The target is the transcriptional regulator MraZ from Candidatus Taylorbacteria.

Target sequence: MLIGEHAHTFDEKSRISLPAKFRKEIGSTVVIAPGIDGCLFVFTTKSWKEFTDRLSRPDSSSVLQADNRNFNRLIIGRAVETSIDSIGRVLIPDHLRAHAGLKTEAIIIGVINRVEIWDATRWKHYRTSFEKKTDVMAEKLNSAGIF

Starting binder: GREEKEAELRELAKKAAYVVAYIDQLMEETAELAKKTSNGGLKIFYKGEYEIYKKAKKEFLEEVREKREEIASRDN

The two are predicted to dock like this:
Amino acid sequence: MLIGEHAHTFDEKSRISLPAKFRKEIGSTVVIAPGIDGCLFVFTTKSWKEFTDRLSRPDSSSVLQADNRNFNRLIIGRAVETSIDSIGRVLIPDHLRAHAGLKTEAIIIGVINRVEIWDATRWKHYRTSFEKKTDVMAEKLNSAGIF
Amino acid sequence: GREEKEAELRELAKKAAYVVAYIDQLMEETAELAKKTSNGGLKIFYKGEYEIYKKAKKEFLEEVREKREEIASRDN
């Protein structure tokens, strides 16, 4: 299960390090795709297959089939399969950096079955909302007798 | 001793609360997006992600329960 956040910077060649903890689960090859909400998705080979298999399910209506084709073009068609280098860096192509509005500073987060790369400013706003929920949940767990 | 056991349980509760809150936020946002979107590809995506997060939360809470029982079962 991929969880946690790490602050990293892009180098002059548009490479960014993946955290060592995530690399243990990810392996040597990733698929980088345009993420929803203006981030990048970083999939393992396994999670990429699971993602694309879900989009190919035959039980969609004919209207949803047209939407699926458009979604597939915008996400899958712009995805890049790439290797993680010997020191744990990945190259982010220009079109993916542009999609995510990535400047020099980024936050790399684990989202259960994938990694996401966010512009640092965009992520800071999101994280503030999340920390408020953490306090409420601790009280609920105590009340429920889990602790 | 008892003080160390209580400190371990507090740290476990803190870590568990962070993880559960994170997963709950993912589930809530994903469920709302699945409801709001008219795009079939996005709807399929969000529904799939919701089920992945739900399963991960269930498995994590079981791990927390097992860890709590392990700490509690130590003799002082």

Every structure and binding outcome described here comes from computational prediction, and none has been measured in an experiment.

## Step 1: Leu26

Leu26→Met ranks worse than the starting design. Leu26, in the binder's first helix, rests against the target's Val111, whereas the methionine variant cannot be placed on the target with confidence. A branched side chain may fit this hydrophobic spot better than a longer, more flexible one.

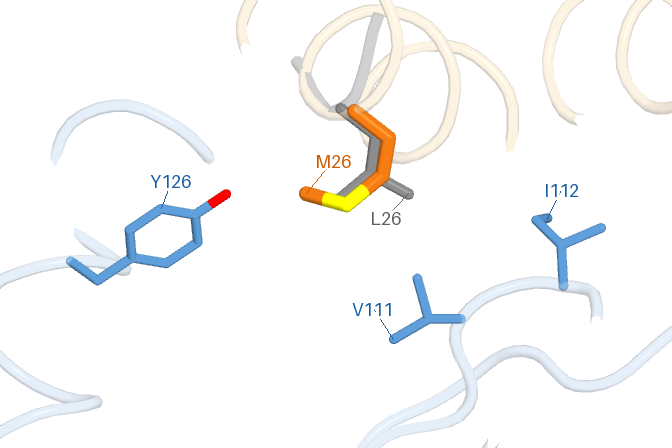
Leu26→Met beside the target's Val111, Ile112 and Tyr126, with the old side chain gray, the new one orange and target residues blue. Only one of the repeated predictions is pictured each time, with dashes for its possible hydrogen bonds; a bond that most other predictions lack is treated as absent in the text.

## Step 2: Tyr22

Tyr22→Asp is predicted to diminish binding. This first-helix tyrosine hydrogen bonds to the backbone of the target's Gly110 and lies against Phe130. With aspartate, no reliable pose emerges, probably because a short, charged side chain replaces neither the ring's surface nor the hydroxyl's reach.

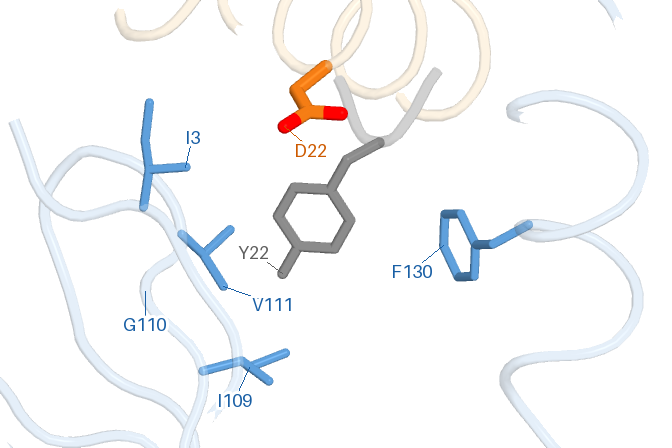
Tyr22→Asp with the target's Ile3, Gly110 and Phe130.

## Step 3: Asn39

Asn39→Tyr leaves predicted affinity essentially unchanged and is not kept. Both side chains touch the target's Asp67 from the loop between the binder's helices, so the ring finds no new partner. Elsewhere, binder Tyr18 loses contact with the target's Phe130.

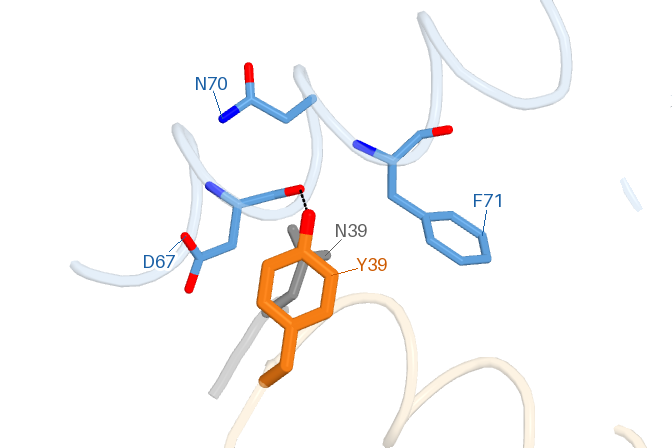
Asn39→Tyr near the target's Asp67, Asn70 and Phe71.

## Step 4: Ser38

Ser38→Asn ranks about level with the starting design, which remains the best design so far. Either loop residue only grazes the target's Asp67, so exchanging small polar side chains here probably matters little.

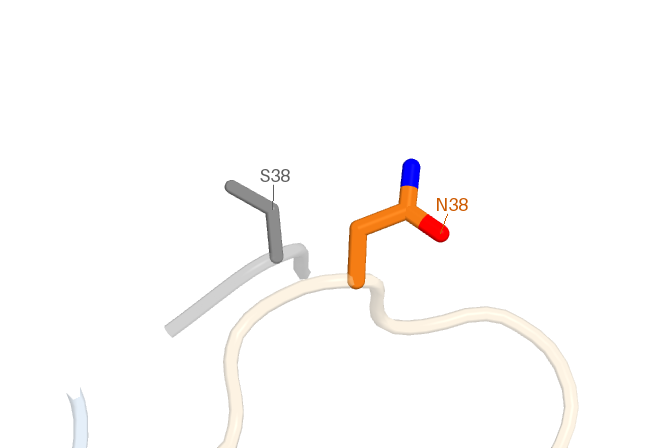
Ser38→Asn, with no target residue close enough to be drawn.

## Step 5: Tyr53

With Tyr53→Asp, predicted affinity decreases sharply. From the second helix, Tyr53 covers the target's Val111 and Ile112 and hydrogen bonds to Arg114. The variant has no dependable pose. Although aspartate could in principle pair with arginine, it would put a charge beside hydrophobic residues that the ring used to shield.

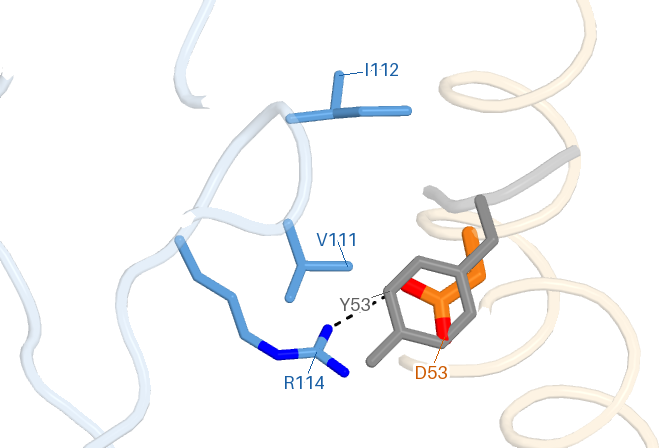
Tyr53→Asp with the target's Val111, Ile112 and Arg114.

## Step 6: Ala17, Tyr18, Asn39 and Arg68

Ala17→Gly + Tyr18→Ile + Asn39→Asp + Arg68→Trp ranks worse. The original residues touch the target's Ala138, Phe130, Asp67 and Ile146–Phe147, respectively, and Arg68 also hydrogen bonds to the Ile146 backbone. The variant's placement is uncertain. Glycine may loosen the first helix, Asp39 may repel Asp67, and tryptophan lacks arginine's flexible reach, but no swap can be singled out.

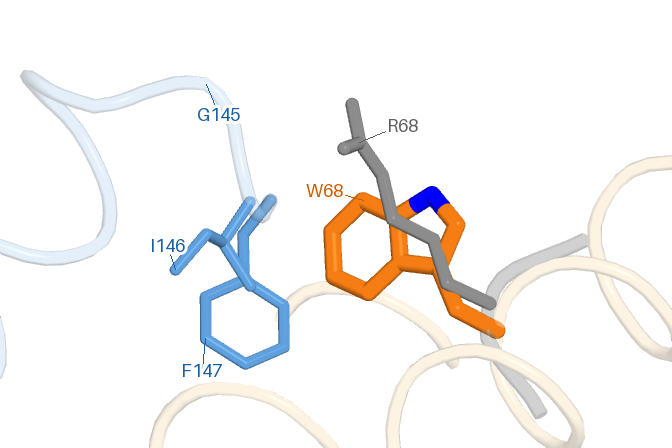
Arg68→Trp near the target's Gly145, Ile146 and Phe147, with the variant laid onto the earlier design's pose.

## Step 7: Ile52

Ile52→Glu is predicted to diminish binding. The second-helix isoleucine sits against the target's Asn113, which glutamate hardly reaches. Close packing appears more useful here than a charge, even opposite a polar residue.

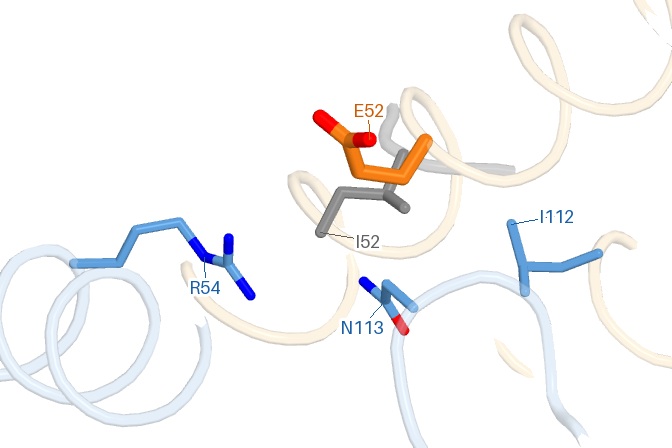
Ile52→Glu beside the target's Arg54, Ile112 and Asn113.

## Step 8: Phe45

Predicted affinity decreases with Phe45→Tyr. Phe45, in the second helix, nestles among the target's Ile36, Phe41 and Phe51, and adding just a hydroxyl leaves the pose unresolved. This hydrophobic pocket probably offers little room for the extra group and no good hydrogen-bonding partner.

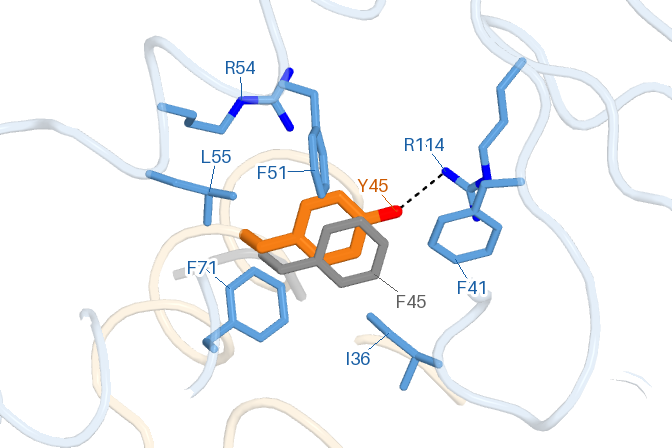
Phe45→Tyr among the target's Ile36, Phe41, Phe51 and Leu55.

## Step 9: Leu33

Leu33→Asn ranks better and becomes the best design so far. Leu33, late in the first helix, only brushes the target's Asp37, and asparagine makes no persistent contact in this prediction. The contacts do not explain the gain, although a polar residue may suit this peripheral position.

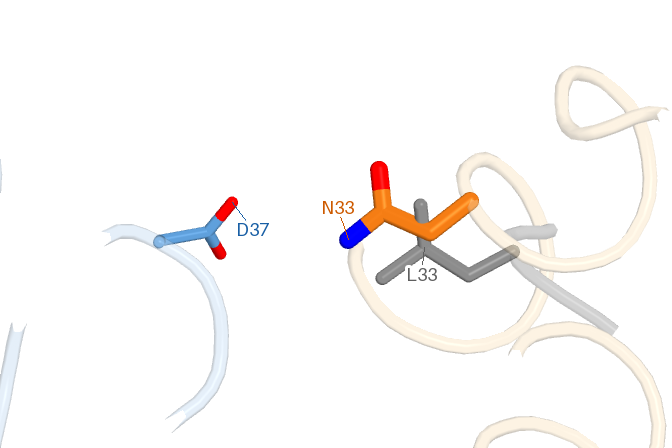
Leu33→Asn near the target's Asp37.

## Step 10: Ala16, Ala21, Glu29 and Tyr53

Ala16→Ser + Ala21→Tyr + Glu29→Gln + Tyr53→His ranks worse than the Asn33 design. Tyr21 settles against the target's Met137, which alanine only skimmed, but Ser16 largely gives up alanine's contact with Phe147. Position 29 trades a faint touch on Tyr126 for one on Phe130. His53 keeps Ile112 but loses Val111 and the hydrogen bond to Arg114, and binder Asn39 leaves Asp67. The losses at position 53 echo step 5, though their share of the decline is unknown.

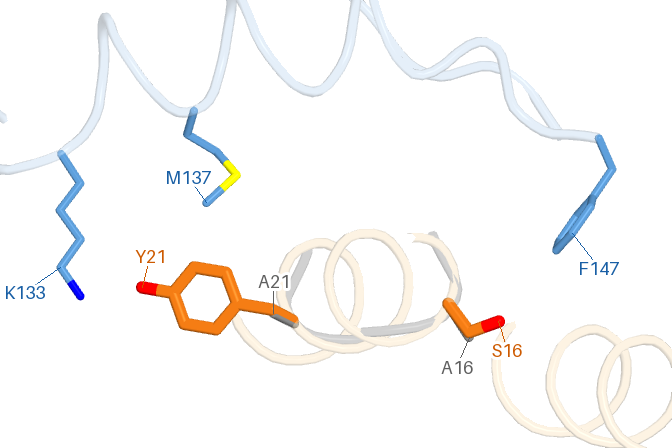
Ala21→Tyr + Ala16→Ser with the target's Lys133, Met137 and Phe147, the old binder laid onto the new pose.

## Step 11: Leu12, Gly48, Leu61 and Arg68

Leu12→Val + Gly48→Glu + Leu61→Met + Arg68→Phe is predicted to diminish binding. Glu48 forms salt bridges with the target's Arg54 and Arg57, where glycine scarcely met Arg54. However, the other swaps all lose their contacts with the target's terminal Ile146 and Phe147, including Arg68's backbone hydrogen bond. Binder Ala13 also parts from Phe147, and Asn39 from Asp67. Releasing the target's tail plausibly outweighs the new charge pairing.

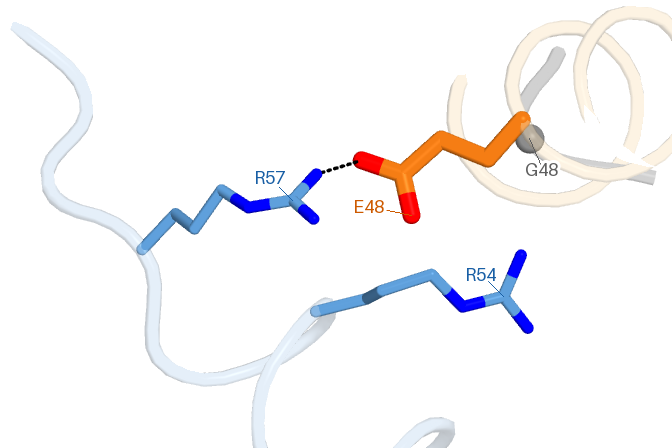
Gly48→Glu with the target's Arg54 and Arg57.

## Step 12: Val19

Val19→Phe ranks far worse. The first-helix valine touches the target's Ile3, and phenylalanine reaches Ile112 as well. Hydrogen bonds appear from binder Tyr18, Asn39 and Gly41, while Gly40 loses its own to Asp67. Binder Leu26 also comes off Val111, and Phe45 off Phe71. The bulky ring may shift the binder enough to spoil its fit elsewhere.

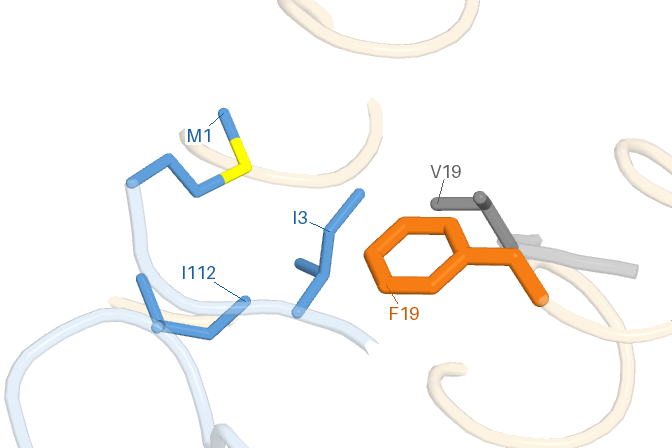
Val19→Phe with the target's Met1, Ile3 and Ile112.

## Step 13: Gly41, Leu42, Glu49 and Lys57

Gly41→Trp + Leu42→Ile + Glu49→Asp + Lys57→Tyr is predicted to boost binding, and all are carried forward. Near the start of the second helix, Gly41 made only glancing contacts. Tryptophan lies against the target's Leu55, Asp67 and Phe71 and hydrogen bonds to the Leu55 backbone. Ile42 retains Ile36 but not Phe71, Asp49 preserves the salt bridges to Arg54 and Arg114, and position 57 still has no stable partner.

Elsewhere, binder Tyr22 gains packing and a backbone hydrogen bond at Gly4, Phe45 exchanges Phe71 for Leu55, and Phe60 leaves Met1. Filling the space beside Leu55 with tryptophan is an attractive explanation, but that swap is never tested alone.

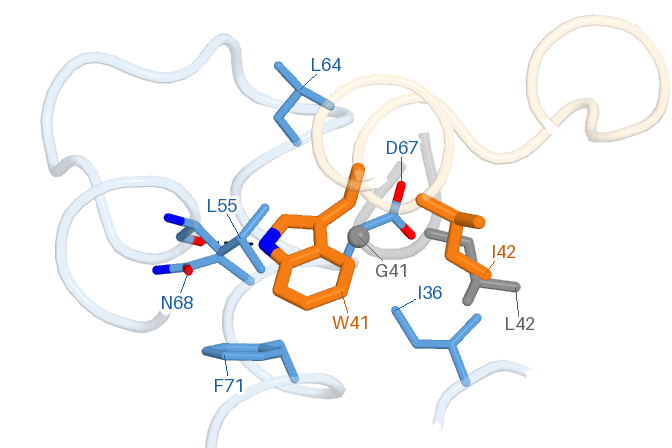
Gly41→Trp + Leu42→Ile with the target's Ile36, Leu55, Asp67 and Phe71.

## Step 14: Lys58

Predicted affinity increases again with Lys58→Glu, making this the best design so far. Neither residue consistently touches the target from this second-helix position. Binder Gly48 gains a backbone hydrogen bond to Arg54, while Gln25, Glu29 and Ile42 lose packing on Phe130, Tyr126 and Ile36, respectively. These shifts offer no clear explanation, and the charge reversal may act indirectly.

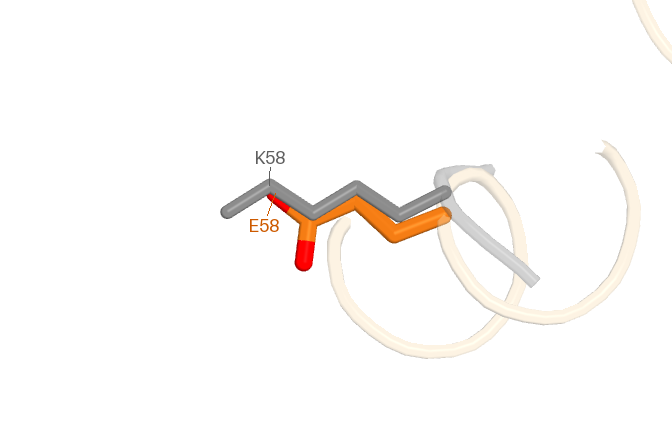
Lys58→Glu, with no target residue within drawing range.

## Step 15: Ala21

Ala21→Asp makes no appreciable difference to predicted binding, so alanine stays. Both residues contact the target's Met137, suggesting that this first-helix site tolerates a small charged group. Binder Trp41 loses its hydrogen bond to Leu55 without an evident net cost.

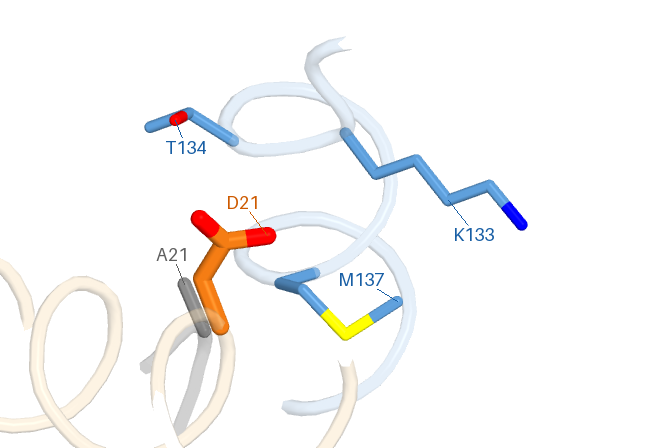
Ala21→Asp beside the target's Lys133, Thr134 and Met137.

## Step 16: Phe45

Phe45→Trp ranks worse than the Glu58 design. Tryptophan keeps the target's Ile36 and Phe51 and adds packing and a backbone hydrogen bond with Arg54, but gives up Phe41 and Leu55. Binder Ile42 regains Ile36, while Trp41 loses both that contact and its hydrogen bond to Leu55, and Gly48 loses its bond to Arg54. Together with step 8, this suggests a pocket sized for phenylalanine.

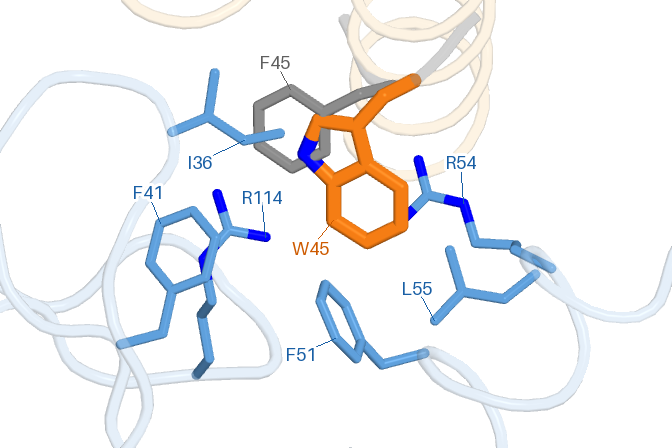
Phe45→Trp among the target's Ile36, Phe41, Phe51, Arg54 and Leu55.

## What the predictions favor

The best design overall comes from step 14 and carries Leu33→Asn + Gly41→Trp + Leu42→Ile + Glu49→Asp + Lys57→Tyr + Lys58→Glu. It ranks far better than the starting design, and its interface is predicted with confidence. In this final model, binder Asn33 also hydrogen bonds to the target's Tyr126.

Final binder: GREEKEAELRELAKKAAYVVAYIDQLMEETAENAKKTSNGWIKIFYKGDYEIYKKAYEEFLEEVREKREEIASRDN

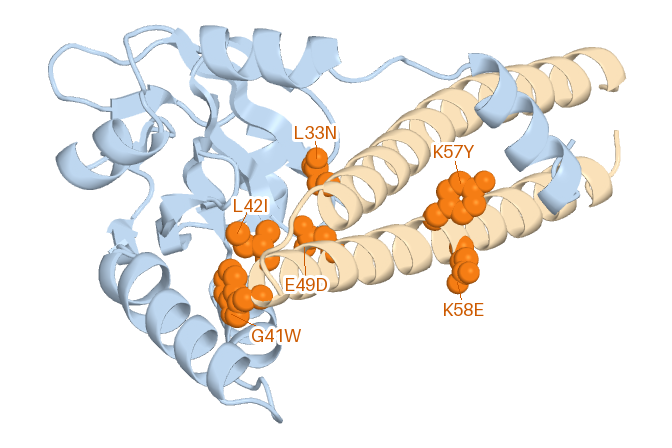
The final complex, with the target pale blue, the binder pale orange and side chains that differ from the start shown as orange spheres.

The predictions favor closely fitted hydrophobic and aromatic residues on both binder helices. The first helix is best served by a compact Val19 against the target's Ile3, Tyr22 reaching the backbones of Gly4 and Gly110, and Leu26 on Val111 and Ile112. The second presents Phe45 to the pocket of Ile36, Phe41, Phe51 and Leu55, Ile52 to Asn113, and Tyr53 to Val111 and Ile112.

Evidence from combined swaps is less certain, but supports a large aromatic at binder position 41, an acid at 49 facing the target's Arg54 and Arg114, and retaining Arg68 and the other contacts with the Ile146–Phe147 tail. At the margins, Asn33 and Glu58 are preferred, while positions 21, 38 and 39 tolerate the single swaps tried.

The changes to avoid are acids in place of the packing residues at binder positions 22, 52 and 53, methionine at 26, and extra bulk at 19 or 45, where even an added contact accompanies weaker predicted binding.